The binder covers a patch of strands and loops where several methionines lie side by side, with polar and acidic residues nearby. This surface belongs to the biotin carboxyl carrier protein subunit of a bacterial acetyl-CoA carboxylase, and the binder is a nanobody.

Target sequence: MRHEIKAEMSGTVWKLLVKVGDSVTTGQEVIILESMKMEVPIESPCAGTVREILSEPEQFVDEGVTLIIVESTD

Starting nanobody: EVQLVESGGGLVQPGGSLRLSCAASGGTSRNFVMGWFRQAPGKEREFVAAILMRGGRTAYADSVKGRFTISADNSKNTAYLQMNSLKPEDTAVYYCAKDNSGLGFDWGQGTLVTVSS

Folding the sequences together gives this model.
């Protein structure tokens, strides 16, 4: 099942912590967003495999933008 | 377009308190970081405090921790900076800021805070 991991806030992509093909677990941090010295980790809602990365470092994203697609193992 | 409107500055004695407000209008994002910077005469603008409008994450400059509290009222798209135990060193023009584009901040016009006997 494909899950969209979305930006929970407006901000700039600071770090991508995963690559396409990586395995992730529920609650694993996958991206860090940054705004005004505040770093906010975005977590995977599920276990699975990273299928697509739709964002890149230094990109500004608005709240609700899809950042990563994970295919779940459940 | 985003507009930021600040209020609450003024003259206060050392040890006193002030509350600054910054209301944001325009824009489409509902969860964003808003904060304050300040600039004293002859100095660079420096970070004071920031808040993630939903979820309540905060950040403070070391010089204001324990004395200043930032808060948010999301129904009004407004952030508040409660400044307690004010010192002469806190004298500055305080600017509200919002990071909406990643290439810079949207800034308010500034509100002067003077802490003096």
């Amino acid at each position: 099942m494909r899950h969209e991991i979305k930006a929970e806030m407006s901000g700039t992509v600071w770090k991508l912590l995963v690559k396409v093909g990586d395995s992730v677990t529920t609650g694993q941090e996958v991206i860090i967003l940054e705004s005004m010295k505040m770093e906010v980790p975005i977590e995977s809602p599920c276990a699975g495999t990273v299928r697509e990365i739709l964002s890149e470092p230094e990109q500004f994203v608005d709240e609700g933008v899809t950042l990563i697609i994970v295919e779940s193992t459940d | 377009e985003v507009q930021l409107v600040e209020s609450g500055g003024g003259l206060v004695q050392p040890g006193g308190s002030l509350r600054l407000s910054c209301a944001a209008s325009g824009g489409t994002s509902r969860n964003f970081v808003m904060g304050w910077f300040r600039q004293a005469p002859g100095k660079e603008r420096e970070f004071v405090a920031a808040i993630l409008m939903r979820g309540g994450r905060t950040a403070y400059a070391d010089s204001v921790k324990g004395r200043f509290t930032i808060s948010a009222d999301n129904s009004k798209n407004t952030a508040y900076l409660q400044m307690n135990s004010l010192k002469p060193e806190d004298t500055a023009v305080y600017y509200c800021a919002k990071d909406n584009s990643g290439l810079g901040f949207d800034w308010g016009q500034g509100t002067l805070v003077t802490v003096s006997s």

Every structure here is predicted, and every binding outcome is computed from those models, not measured. Residues are numbered sequentially along each chain, without an antibody numbering scheme.

At the start, the binder's Val33, Phe37, Ala50 and Phe105 surround target Met36. Its Phe47 rests on target Lys37, Leu52 on Met9 and Val40, and Arg57 on Met38. Its CDR1 loop hydrogen-bonds to target Glu8, Ser10 and Glu63. This design is the first running best, and each variant is built on the running best of the moment.

If the binder takes on leucine in place of Phe32 and isoleucine in place of Leu52, its engagement with the target will likely be greatly impaired. Phe32 has no consistent contact, whereas Leu52 lies against target Met9 and Val40. Isoleucine branches closer to the backbone and may fit there less well, but the variant cannot be placed reliably and neither mutation is tested alone.

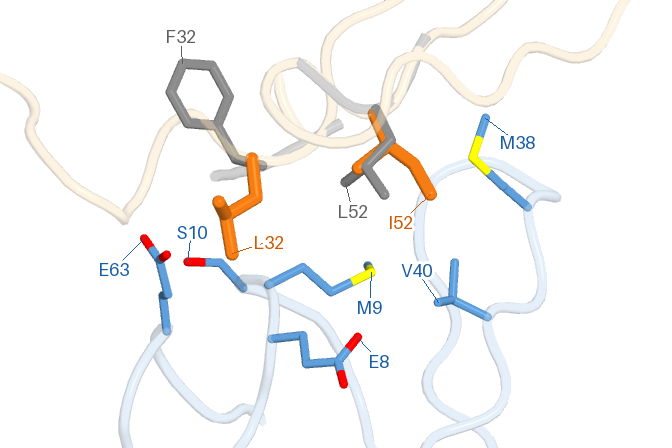
Isoleucine in place of Leu52 and leucine in place of Phe32, overlaid on the earlier pose near target Met9 and Val40, with old side chains gray, new ones orange and target residues blue. Here and below, any dashes link polar atoms that lie close in one sampled model; the discussion ignores those that don't recur across predictions.

With asparagine in place of Ser29, isoleucine in place of Leu52, glutamate in place of Asp99 and aspartate in place of Ser101, predicted binding comes out weaker than for the running best. Before the change, Ser29 hydrogen-bonds to target Ser10, and Asp99 to target Ser35. Longer side chains might upset those bonds, though the new pose is too uncertain to tell.

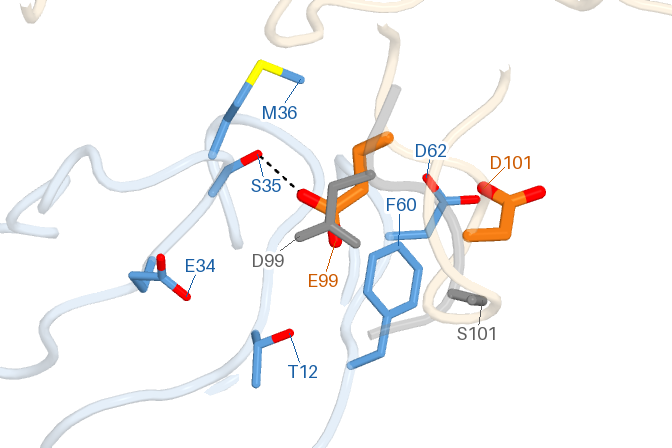
Glutamate in place of Asp99 and aspartate in place of Ser101, with target Ser35, Met36, Phe60 and Asp62.

The variant with tyrosine in place of Asn31 is predicted to bind the target worse. Asn31 touches target Met9 and hydrogen-bonds to the backbone of Glu8, while its own backbone bonds to Ser10 and Glu63. No dependable pose emerges for tyrosine, but a bulky ring plausibly cannot stand in for a compact amide in this network.

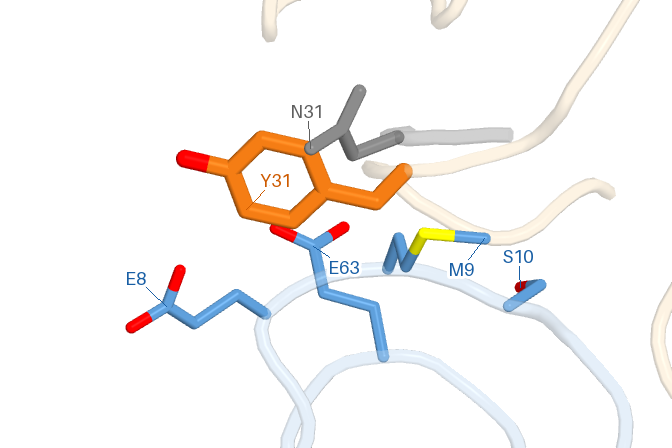
Tyrosine in place of Asn31, overlaid on the earlier pose beside target Glu8, Met9, Ser10 and Glu63.

Following the introduction of serine in place of Ala50, tyrosine in place of Arg57, valine in place of Asp99 and glycine in place of Leu103, the modelled complex shows improved binding. Ser50 keeps alanine's contact with target Met36 and adds a hydrogen bond to its backbone. Tyr57 spreads across target Met38, Val40 and Pro41, where arginine reaches only Met38. Val99 exchanges a hydrogen bond to target Ser35 for nonpolar contact with Met36, and Gly103 grazes target Phe60, replacing a leucine with no stable partner.

Elsewhere, binder Leu52 gains contact with target Met38, and binder Ala59 with Lys37 and Met38, while CDR1 gives up its bonds to Ser10 and its packing against Met9. Fuller coverage of the hydrophobic patch seems to outweigh those losses, although no single mutation can be credited from this comparison. All four are carried forward.

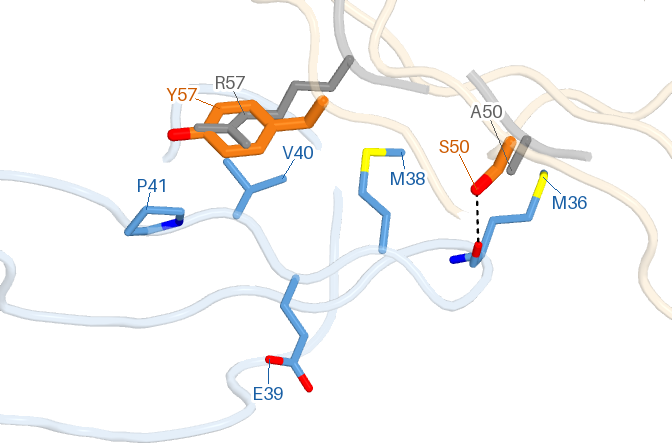
Tyrosine in place of Arg57 and serine in place of Ala50, with target Met36, Met38, Val40 and Pro41.

If the binder takes on asparagine in place of Ser50, its engagement is expected to be severely impaired. Serine both touches target Met36 and bonds to its backbone. Asparagine can also form hydrogen bonds, yet the variant has no trustworthy pose. Since alanine and serine both fit here, the likely problem is size.

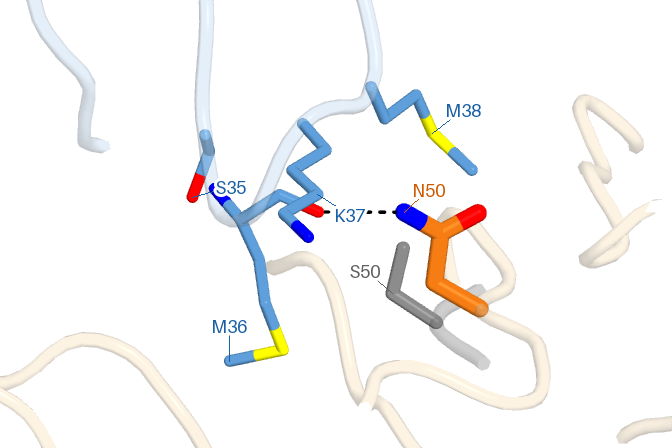
Asparagine in place of Ser50, with target Ser35, Met36, Lys37 and Met38.

With arginine in place of Ser101, computed binding comes out about equal to that of the running best. Serine only skims target Ser10, Phe60 and Asp62, and arginine skims the latter two. Its positive charge forms no steady salt bridge with Asp62, and Ser101 stays.

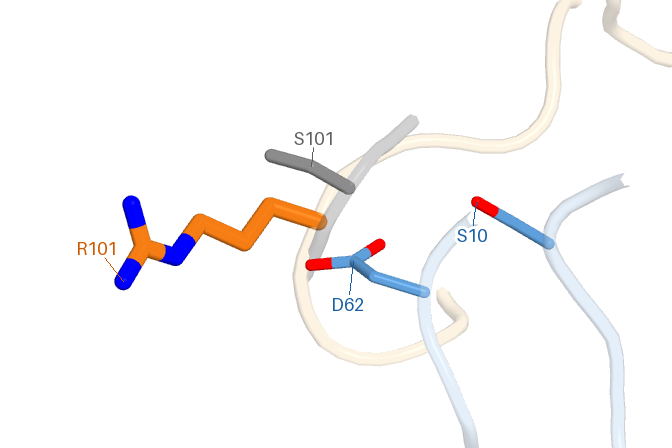
Arginine in place of Ser101, with target Ser10 and Asp62.

The variant with histidine in place of Ser29, asparagine in place of Val33, threonine in place of Val99 and glutamate in place of Phe105 is predicted to bind far worse. His29 gains a hydrogen bond to target Asp62 and leans on Glu63, and Asn33 hydrogen-bonds to target Ser35. Binder positions 33, 99 and 105 all still touch target Met36, but they now offer it polar or charged groups. Stripping water from those groups may cost more than the new bonds repay, though the mutations cannot be judged separately.

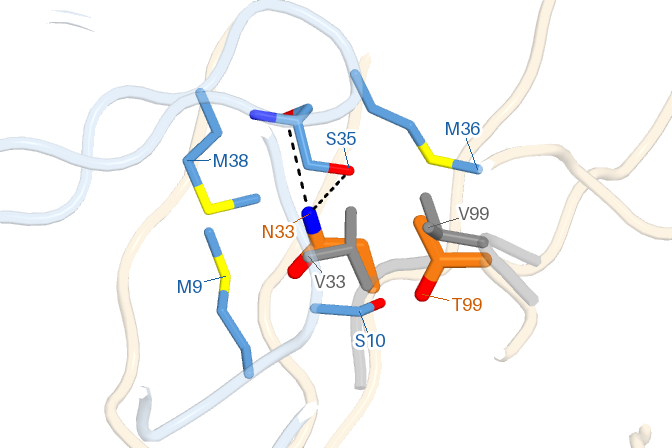
Asparagine in place of Val33 and threonine in place of Val99, with target Ser35, Met36 and Met38.

Following a change to leucine in place of Val33, the modelled complex shows sharply impaired binding. Valine nestles against target Ser35, Met36 and Met38. Leucine keeps Ser35 and Met38 and reaches Met9, but loses Met36. Both side chains are hydrophobic, which suggests that this position also demands a particular size and shape.

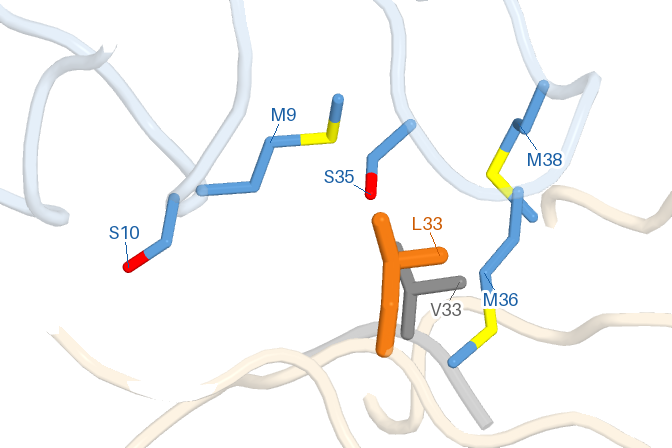
Leucine in place of Val33, with target Met9, Ser35, Met36 and Met38.

If the binder takes on glutamine in place of Val33, tryptophan in place of Ser50, valine in place of Thr58 and lysine in place of Ala97, its predicted engagement is greatly impaired. Thr58 and Ala97 only brush the target, but Val33 and Ser50 sit directly against its Met36. Larger residues could crowd that methionine, though no reliable pose is available to confirm it.

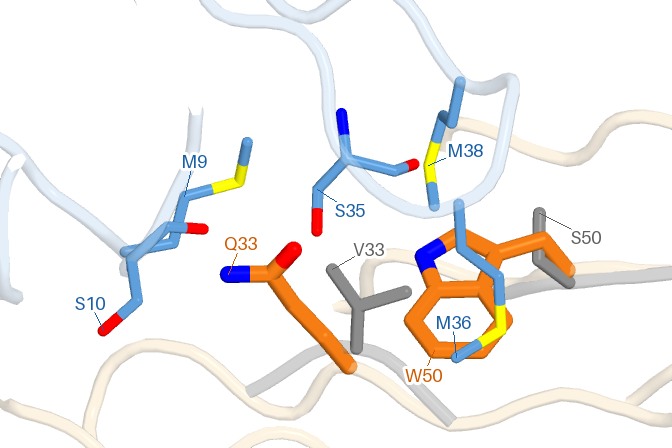
Glutamine in place of Val33 and tryptophan in place of Ser50, overlaid on the earlier pose near target Ser35, Met36 and Met38.

With arginine in place of Asn100, predicted binding comes out stronger than for the running best. Either residue merely grazes target Ser10 and Phe60, so direct contact does not explain the gain. However, binder Ser101 and the backbone of Gly102 now hydrogen-bond to target Asp62, while binder Ala59 leaves target Lys37. Arginine may act indirectly by shifting the CDR3 loop, and it joins the running best.

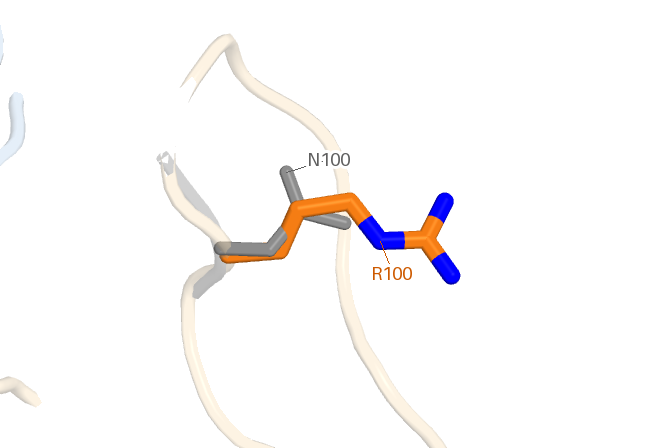
Arginine in place of Asn100, with no target residue near enough to be drawn.

The variant with alanine in place of Val33 is expected to bind much worse. Valine's snug contact with target Ser35, Met36 and Met38 dwindles to a light touch on the methionines. Binder Phe37 also loses Met36, and binder Ala59 loses Met38. With both alanine and leucine faring badly, valine appears closely matched to the available space.

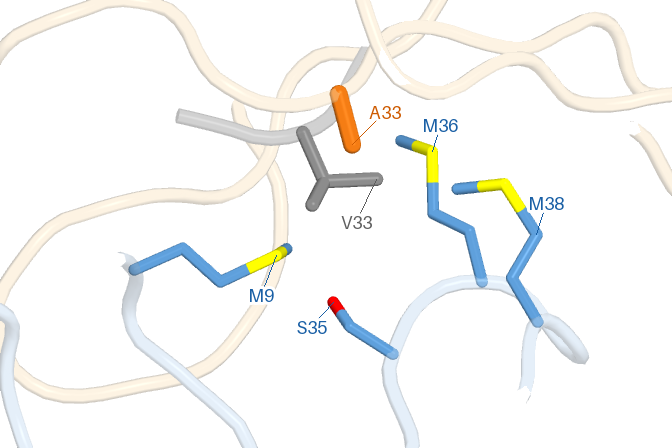
Alanine in place of Val33, with target Met9, Ser35, Met36 and Met38.

Following the introduction of proline in place of Ala97 and leucine in place of Gly102, the modelled complex shows heavily impaired binding. Position 97 still only brushes target Met36, but binder positions 101 and 102 lose their hydrogen bonds to target Asp62. Binder Val99 also parts from Met36, and binder Arg30 loses its bond to Glu63. Both mutations restrict backbone freedom, so either might distort CDR3.

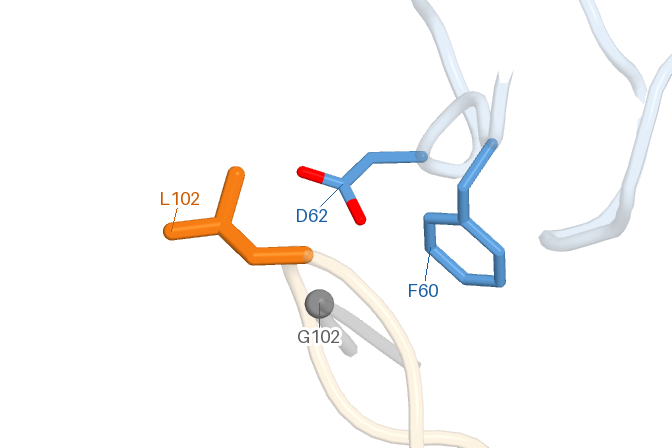
Leucine in place of Gly102, with target Phe60 and Asp62.

If the binder takes on serine in place of Asn31 and leucine in place of Gly103, its engagement is predicted to be far weaker. Ser31 keeps none of asparagine's bonds to target Glu8 and Glu63. Binder Arg30 loses its bond to Glu63 too, and binder Leu52 slips off target Val40. The restored Leu103 does settle against target Phe60, but that apparently cannot offset the losses.

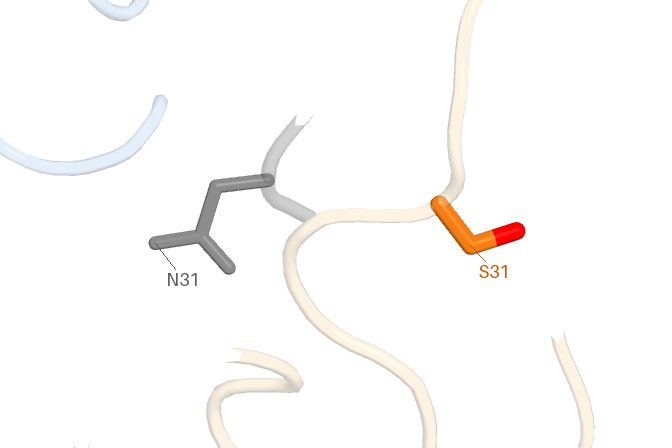
Serine in place of Asn31, with the earlier binder overlaid on the new pose and no target residue near enough to be drawn.

With arginine in place of Tyr57, computed binding comes out weaker than for the running best. This reversal isolates one of the earlier mutations. Arginine reaches target Met38 and Val40 but misses Pro41, and binder Leu52 loses Val40. Tyrosine's flat ring probably covers this nonpolar stretch of strand better than a flexible, charged chain does.

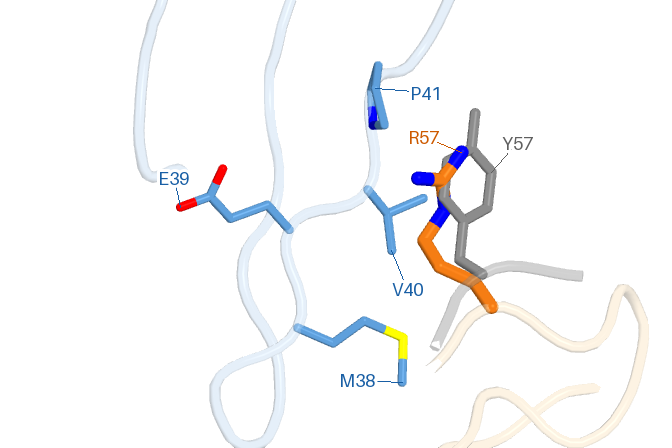
Arginine in place of Tyr57, with target Met38, Val40 and Pro41.

The variant with valine in place of Ile51 and lysine in place of Ser101 is predicted to bind about equally well. Position 51 hardly meets target Met38 in either form. Lys101 lies against target Asp62 without serine's hydrogen bond, and binder Ala59 regains target Lys37. These small changes may balance out, and neither mutation is kept.

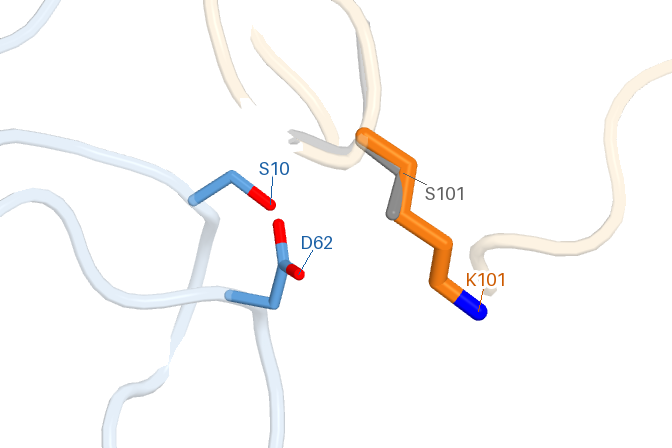
Lysine in place of Ser101, with target Ser10 and Asp62.

Following a change to glycine in place of Ser29 and tyrosine in place of Phe32, the modelled complex shows improved binding. Position 29 skims target Glu63 before and after, and Tyr32 lacks even phenylalanine's faint contact with target Met9. The contacts do not explain this gain, although an effect on the shape of CDR1 is possible. Both mutations are kept.

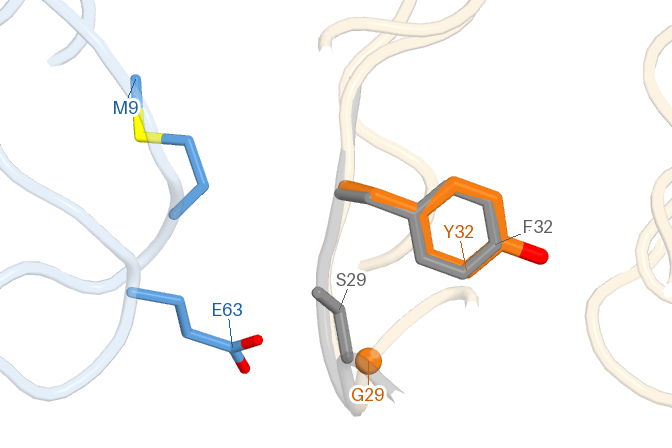
Glycine in place of Ser29 and tyrosine in place of Phe32, with target Met9 and Glu63.

That variant is the best overall, and it is predicted to bind far better than the starting nanobody, with a confidently modelled interface. Its new residues are Gly29, Tyr32, Ser50, Tyr57, Val99, Arg100 and Gly103.

Final nanobody: EVQLVESGGGLVQPGGSLRLSCAASGGTGRNYVMGWFRQAPGKEREFVASILMRGGYTAYADSVKGRFTISADNSKNTAYLQMNSLKPEDTAVYYCAKVRSGGGFDWGQGTLVTVSS

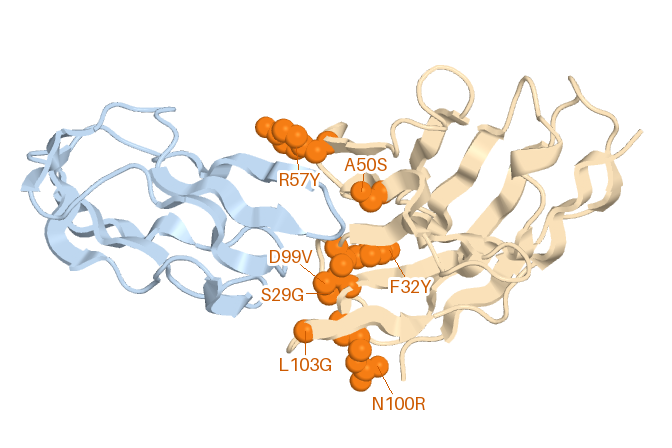
The whole final complex, with the target pale blue, the binder pale orange and the side chains that differ from the start as orange spheres.

Against this target, the predictions favor a close-fitting, mostly nonpolar cradle for Met36, built from binder Val33, Phe37, Phe47, Val99 and Phe105. Position 33 does best with valine, and position 50 with a small residue such as serine, which can bond to the target's backbone. Alongside them, binder Leu52 and an aromatic ring at position 57 cover target Met9, Met38, Val40 and Pro41.

Around that core, the models favor hydrogen bonds from binder Arg30 and Asn31 to the target loops bearing Glu8 and Glu63, and from binder Ser101 and Gly102 to target Asp62, although position 101 also tolerates arginine or lysine. Arg100 and the pairing of Gly29 with Tyr32 are favored despite having little direct contact. The predictions argue against enlarging positions 33 or 50, shrinking position 33, replacing Asn31, stiffening the CDR3 backbone, or trading the nonpolar side chains around target Met36 for polar ones, even when doing so adds hydrogen bonds.